Student: The site that interests me has a lysine near the end of a helix, with the nanobody's loops gathered around it. The target is a Mor transcription activator family protein from Spartinivicinus.

Target sequence: MSIMNELTETIGEQAAIKLGQCLGGARLYIPRVIGKGHLITLAVGHEAANKIAARLSGQTIHFPTKNEFKELRNQLIRKEYINTKPSTGVSRADLVALKYALSRRQVFNIIGCRGRKIKISTSN

Starting nanobody: QVQLVESGGGLVQAGGSLRLSCAASGSLSSYNAYGWYRQAPGKERELVAAISEYYGELYYADSVKGRFTISRDNAKNTVYLQMNSLKPEDTAVYYCAAVRFDSTYVYWGQGTQVTVSS

A model of the two together, with the target as the first chain:
């Protein structure tokens, strides 16, 4: 099981993406107790840090790269766009744009008219 | 329930400044995104600025970059839009919006009018 899968199963996908902004690409020892001043706690909060310690303590973790976390974000954006039916008078693109702090153009690029799931893996 | 209350709108001369505030009440947490939308007469509502707490990311529409700043006071659960160098084209009703990351429901304020005169 990849470290990305371990993280998403342990703290959820949204928290994992937040972790990646701070620690993507880092190599970090996971102590048995992650204190409140630790980089992990500062990134994802005390509850998620405790779950990480419970699952991964005693190891040095090579976190996925920042680009790998960005692709996880893009996968969530695509899934959320498909599954969203706005009930508040906002379009699906606008909801995702707000949620992820992106332009509408960036959202459309991510969900894209890439019509092909993996034609040649040119979509990101 | 979450309620959003905007304040700080009004009439201002071109080149002037205003600060909009959006106080949130209820069960919002640190896992939210906030935005300011505006709608001018006869135009579609547009996202002007956004802050995503998950990513620490900021968004600004091209028309307001360098002039507007979104910020948040976590202790007061309040989001601000500092608007500098205002232009008549900024005249609109400004709406605060918030969404939790685990939800697709967008909470809206009632809007505050900003009018920029020449």

Tutor: That is the target's Lys99, numbering each chain sequentially, the nanobody included. The structures and effects we discuss come from comparing predicted interfaces, so none is measured.

Student: What does Ser52→Asn/Leu58→Thr in the binder's CDR2 do?

Tutor: It is predicted to strengthen binding. Asn52 keeps serine's hydrogen bond to the backbone of target Lys99, and position 58 still only grazes target Ala101. Nearby, binder Tyr55 gains a hydrogen bond to target Gln14 and contact with Lys18, while binder Val99 loses target Leu95. The loop may sit better, though neither change can be credited alone. Both carry forward.

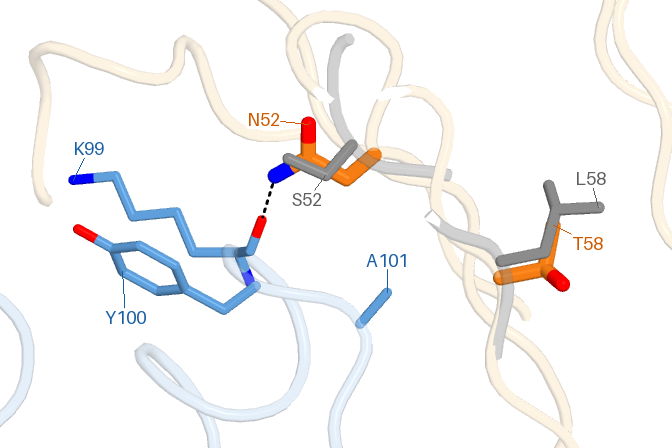
Ser52→Asn/Leu58→Thr beside target Lys99, Tyr100 and Ala101, with old side chains gray, new ones orange and target residues blue. Each close-up shows one of several predicted models, with close polar atoms joined by dashes; the text counts only contacts that most of the models share.

Student: And Phe101→Trp/Tyr105→Phe, in CDR3?

Tutor: That mutant ranks far lower than the best design so far, and cannot be placed reliably on the target. Phe101 lay against target Gln14, Lys99 and Tyr100, whereas Tyr105 had no lasting contact. Tryptophan may be too bulky there, but the changes are not separated.

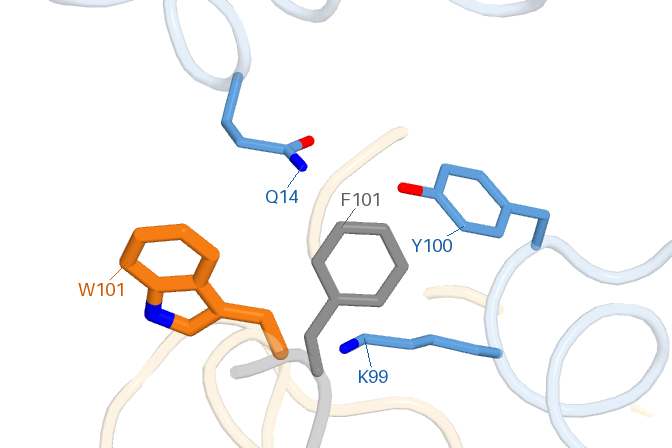
Phe101→Trp with target Gln14, Lys99 and Tyr100.

Student: What about Tyr55→Arg/Tyr59→Phe in CDR2?

Tutor: Predicted affinity decreases sharply, and the binding mode becomes uncertain. Besides bonding to target Gln14, Tyr55 covered Ile17, Lys18, Gln21 and Tyr100; Tyr59 lay along target Ala101, Leu102 and Ser103. Arginine would replace a ring with a positive charge beside Lys18, a plausible cause, although Tyr59's lost hydroxyl could also matter.

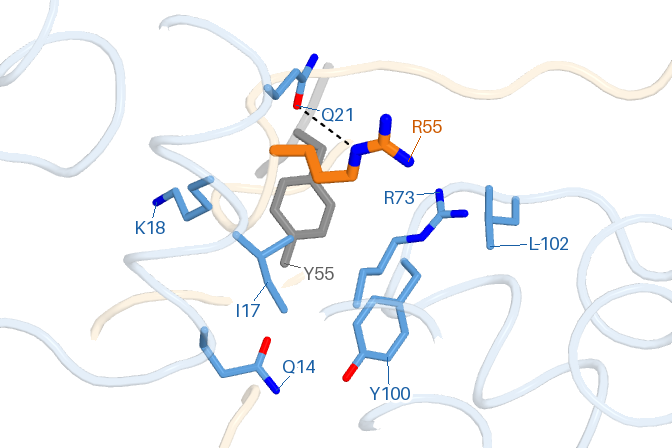
Tyr55→Arg among target Gln14, Ile17, Lys18, Gln21 and Tyr100.

Student: How does Ala50→Gly/Val99→Leu fare?

Tutor: It is expected to hurt badly, leaving no dependable model of the complex. Ala50, in CDR2, rested on target Ala101, and Val99, in CDR3, on target Leu98 and Lys99. Removing a methyl group at one spot and adding bulk at the other could each spoil a close fit.

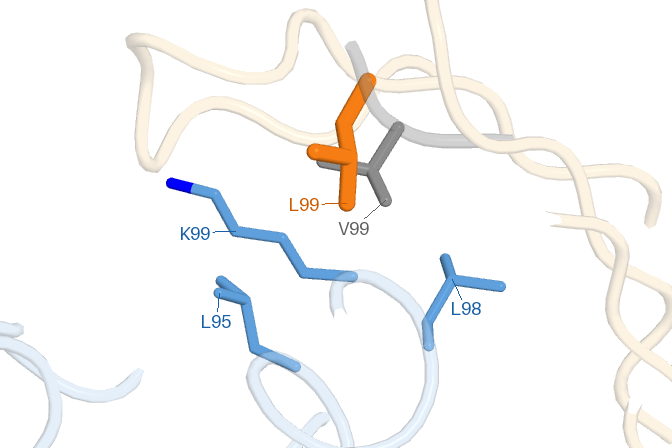
Val99→Leu next to target Leu95, Leu98 and Lys99.

Student: And Ser103→Leu alone, in CDR3?

Tutor: It is predicted to destabilize the complex severely, with no clear placement remaining. The binder's Ser103 hydrogen-bonded to target Lys99 through its backbone. Leucine has the same backbone, so I infer that its larger, nonpolar side chain crowds the site or reshapes the loop.

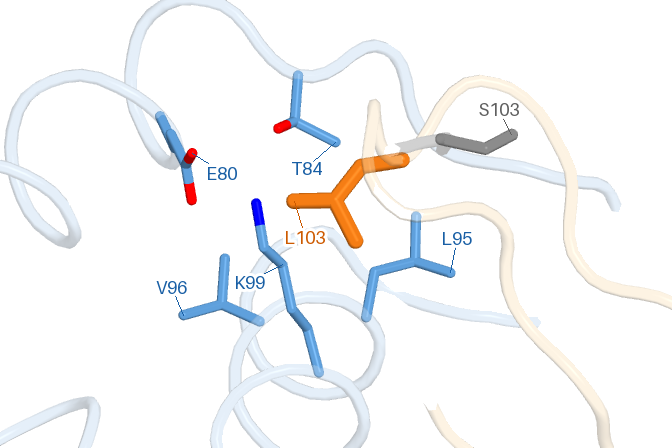
Ser103→Leu near target Glu80, Thr84, Leu95, Val96 and Lys99.

Student: What happens with Ala50→Lys?

Tutor: It ranks far lower, again without a trustworthy arrangement. Where alanine's methyl met target Ala101, there is probably little room for a long side chain and nothing to offset its charge.

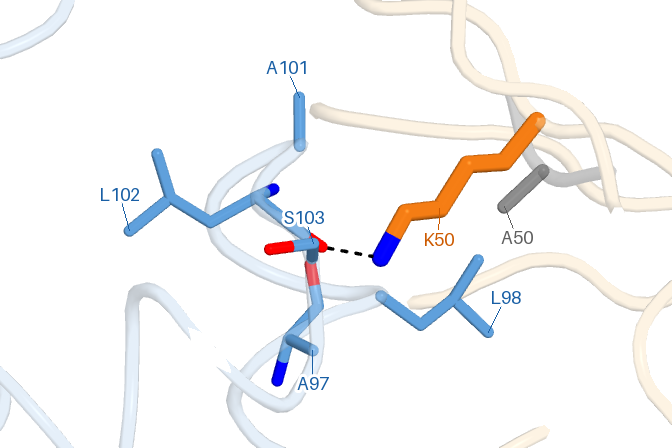
Ala50→Lys facing target Ala97, Leu98, Ala101, Leu102 and Ser103.

Student: What of Thr58→Ile/Phe101→Glu?

Tutor: The pair is predicted to weaken binding greatly, and where the nanobody sits becomes unclear. Thr58 hardly reached the target, so suspicion falls on glutamate, which puts a charge where Phe101 provided nonpolar surface. Even with target Lys99 nearby, that may be a poor trade, though isoleucine could contribute.

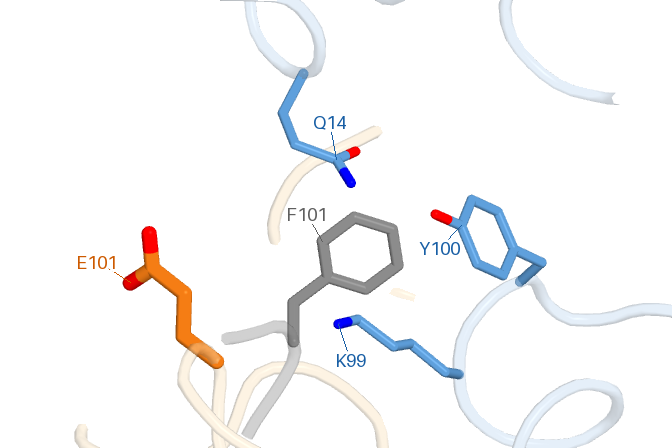
Phe101→Glu beside target Gln14, Lys99 and Tyr100.

Student: And Thr104→Asn/Tyr105→Thr, further along CDR3?

Tutor: Predicted affinity is essentially unchanged. Asn104 keeps threonine's contact with target Thr84 and trades Leu95 for a hydrogen bond to Lys99, while binder Val106 picks up Leu95. Position 105 stays out of steady contact. Gains and losses may cancel, and neither change is kept.

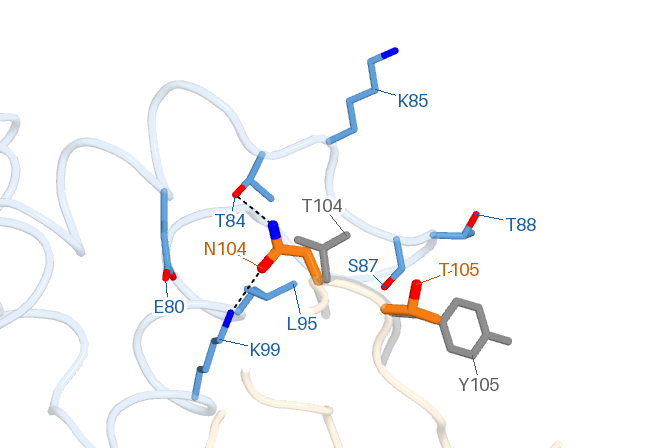
Thr104→Asn/Tyr105→Thr near target Glu80, Thr84, Leu95 and Lys99.

Student: How about Glu57→Asn/Phe101→Leu, spanning CDR2 and CDR3?

Tutor: This mutant is expected to help. Glu57 hydrogen-bonded to target Gln21; Asn57 bonds to the backbone of target Tyr100 instead. Leu101 gives up the ring's packing against Lys99 and Tyr100, but keeps the Gln14 contact and its backbone bond to Lys99. Binder Val106 gains target Leu95 and Leu98, as Thr104 loses Leu95. A short amide suits backbone bonding, and a smaller hydrophobe may let CDR3 settle, but their shares are unknown. Both join the best design so far.

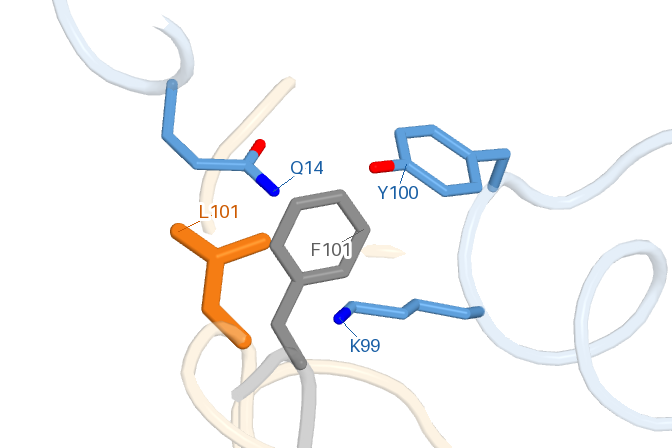
Phe101→Leu with target Gln14, Lys99 and Tyr100.

Student: What does Tyr55→Phe/Tyr59→Lys do?

Tutor: Predicted affinity decreases. Phe55 covers the same patch and gains a backbone bond to target Gln21, but without a hydroxyl it loses the hydrogen bond to Gln14. Lys59 still meets target Ala101, Leu102 and Ser103, though a flexible chain may cover them less well than a ring. Either could explain the drop.

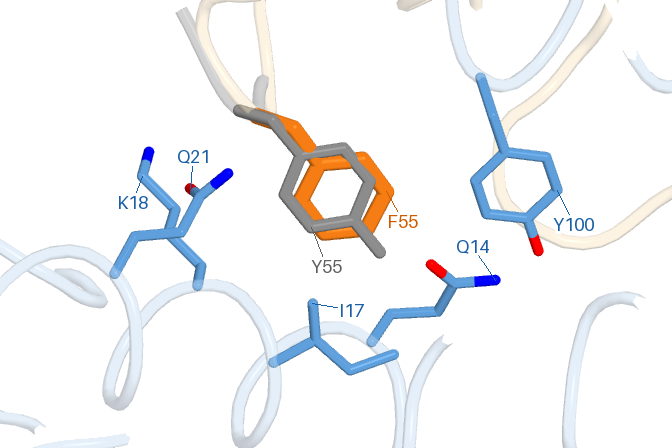
Tyr55→Phe against target Gln14, Ile17, Lys18, Gln21 and Tyr100.

Student: And Arg100→Lys/Leu101→Lys in CDR3?

Tutor: It ranks lower. Arg100 only brushed target Lys99, but Leu101 touched Gln14 and held a backbone bond to Lys99. Neither new lysine keeps a steady contact, and binder Tyr55 loses its bond to Gln14. Repulsion between Lys101 and the target's lysine is a reasonable guess.

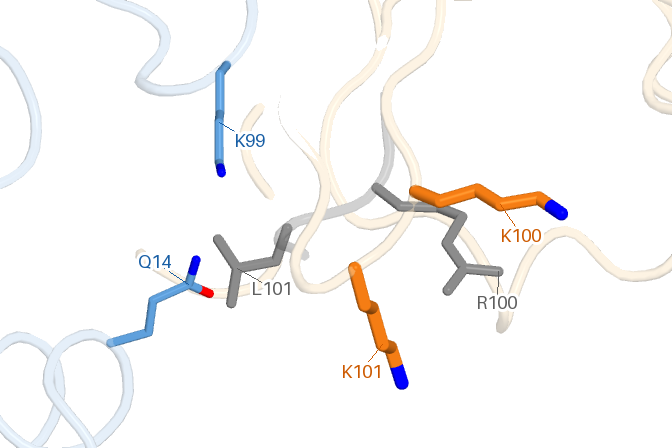
Arg100→Lys/Leu101→Lys near target Gln14 and Lys99.

Student: What about Tyr54→Met/Asn57→Gln in CDR2?

Tutor: That is predicted to weaken binding. Met54 retains tyrosine's contacts with target Gln14 and Lys18 but loses Ala15. The longer Gln57 shifts its hydrogen bond from the backbone of target Tyr100 to that of Ala101, which it also leans on. Perhaps the ring's breadth or asparagine's shorter reach fits better.

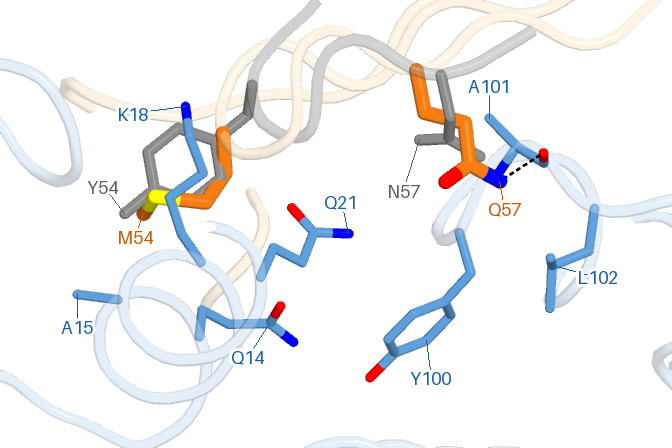
Tyr54→Met/Asn57→Gln with target Gln14, Ala15, Lys18, Tyr100 and Ala101.

Student: And Ala33→Arg, in CDR1?

Tutor: It is expected to hurt a great deal. Arginine touches target Lys99 just as alanine did, and binder Tyr54 even gains a bond to the backbone of target Ala15. The contacts alone don't explain the loss, but a bulky positive side chain against a lysine is a likely problem.

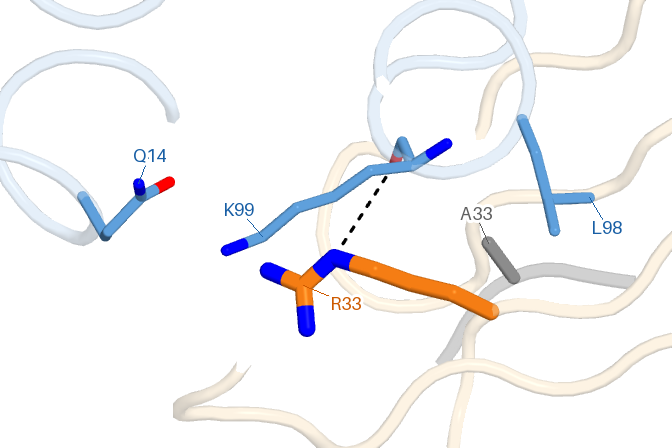
Ala33→Arg beside target Gln14, Leu98 and Lys99.

Student: What about its neighbor, Tyr34→Val?

Tutor: It is predicted to stabilize the complex. Both residues make only marginal contact with target Leu98, so the effect seems indirect. Binder Tyr55 gains hydrogen bonds to the backbone of target Gln14 and, through its own backbone, to Gln21, while Thr104 reaches target Glu80. Valine may adjust how the loops are supported. It carries forward.

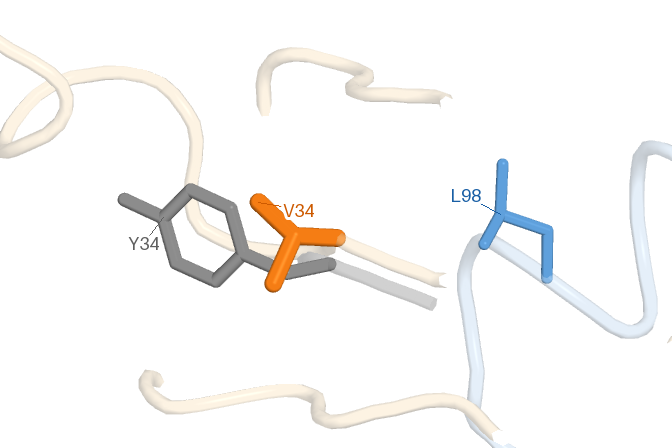
Tyr34→Val near target Leu98.

Student: And Tyr54→Trp/Leu101→Ile?

Tutor: It ranks about level with the best design so far. Trp54 adds contact with target Ala15 and a bond to Gln14's backbone, but binder Tyr55 loses its backbone bond to Gln21. Ile101 reproduces leucine's contacts. These similar side chains seem tolerated, though neither is kept.

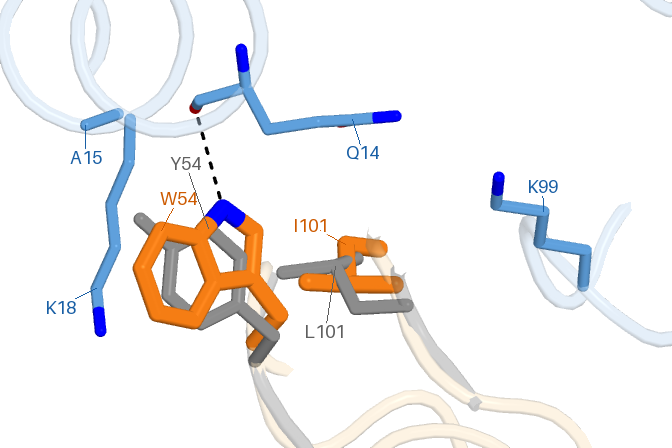
Tyr54→Trp/Leu101→Ile with target Gln14, Ala15, Lys18 and Lys99.

Student: Which design comes out best overall?

Tutor: The one carrying Tyr34→Val/Ser52→Asn/Glu57→Asn/Leu58→Thr/Phe101→Leu. It ranks far higher than the start, with a confidently predicted interface.

Final nanobody: QVQLVESGGGLVQAGGSLRLSCAASGSLSSYNAVGWYRQAPGKERELVAAINEYYGNTYYADSVKGRFTISRDNAKNTVYLQMNSLKPEDTAVYYCAAVRLDSTYVYWGQGTQVTVSS

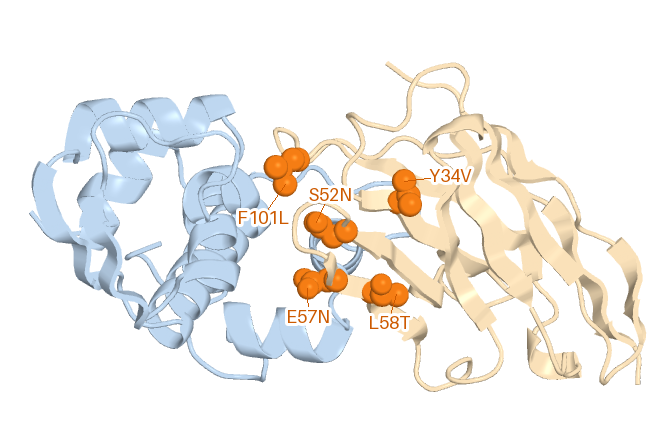
The final complex, with the target pale blue, the binder pale orange and side chains that differ from the start as orange spheres.

Student: So what does this target want from a binder?

Tutor: The predictions favor surrounding target Lys99 with uncharged partners. The binder's backbone at 101 and 103 bonds to it, while short amides at 52 and 57 reach the backbone of target Lys99 and Tyr100. Around target Leu98, Lys99 and Ala101, they favor compact Ala33, Ala50 and Val99, with a small serine at binder position 103 and leucine or isoleucine at 101.

They also favor aromatics at binder positions 54 and 55 against the target helix bearing Gln14, Lys18 and Gln21, with Tyr55's hydroxyl available for bonding, and Tyr59 along target Ala101 to Ser103. Binder Val106 and framework Tyr37, Leu47 and Trp108 cover the nonpolar stretch from target Val90 to Leu98, and valine at 34 seems to help indirectly. Avoid added bulk at binder positions 33, 50 and 103 and, less certainly because those changes came in pairs, charge at 55 or 101.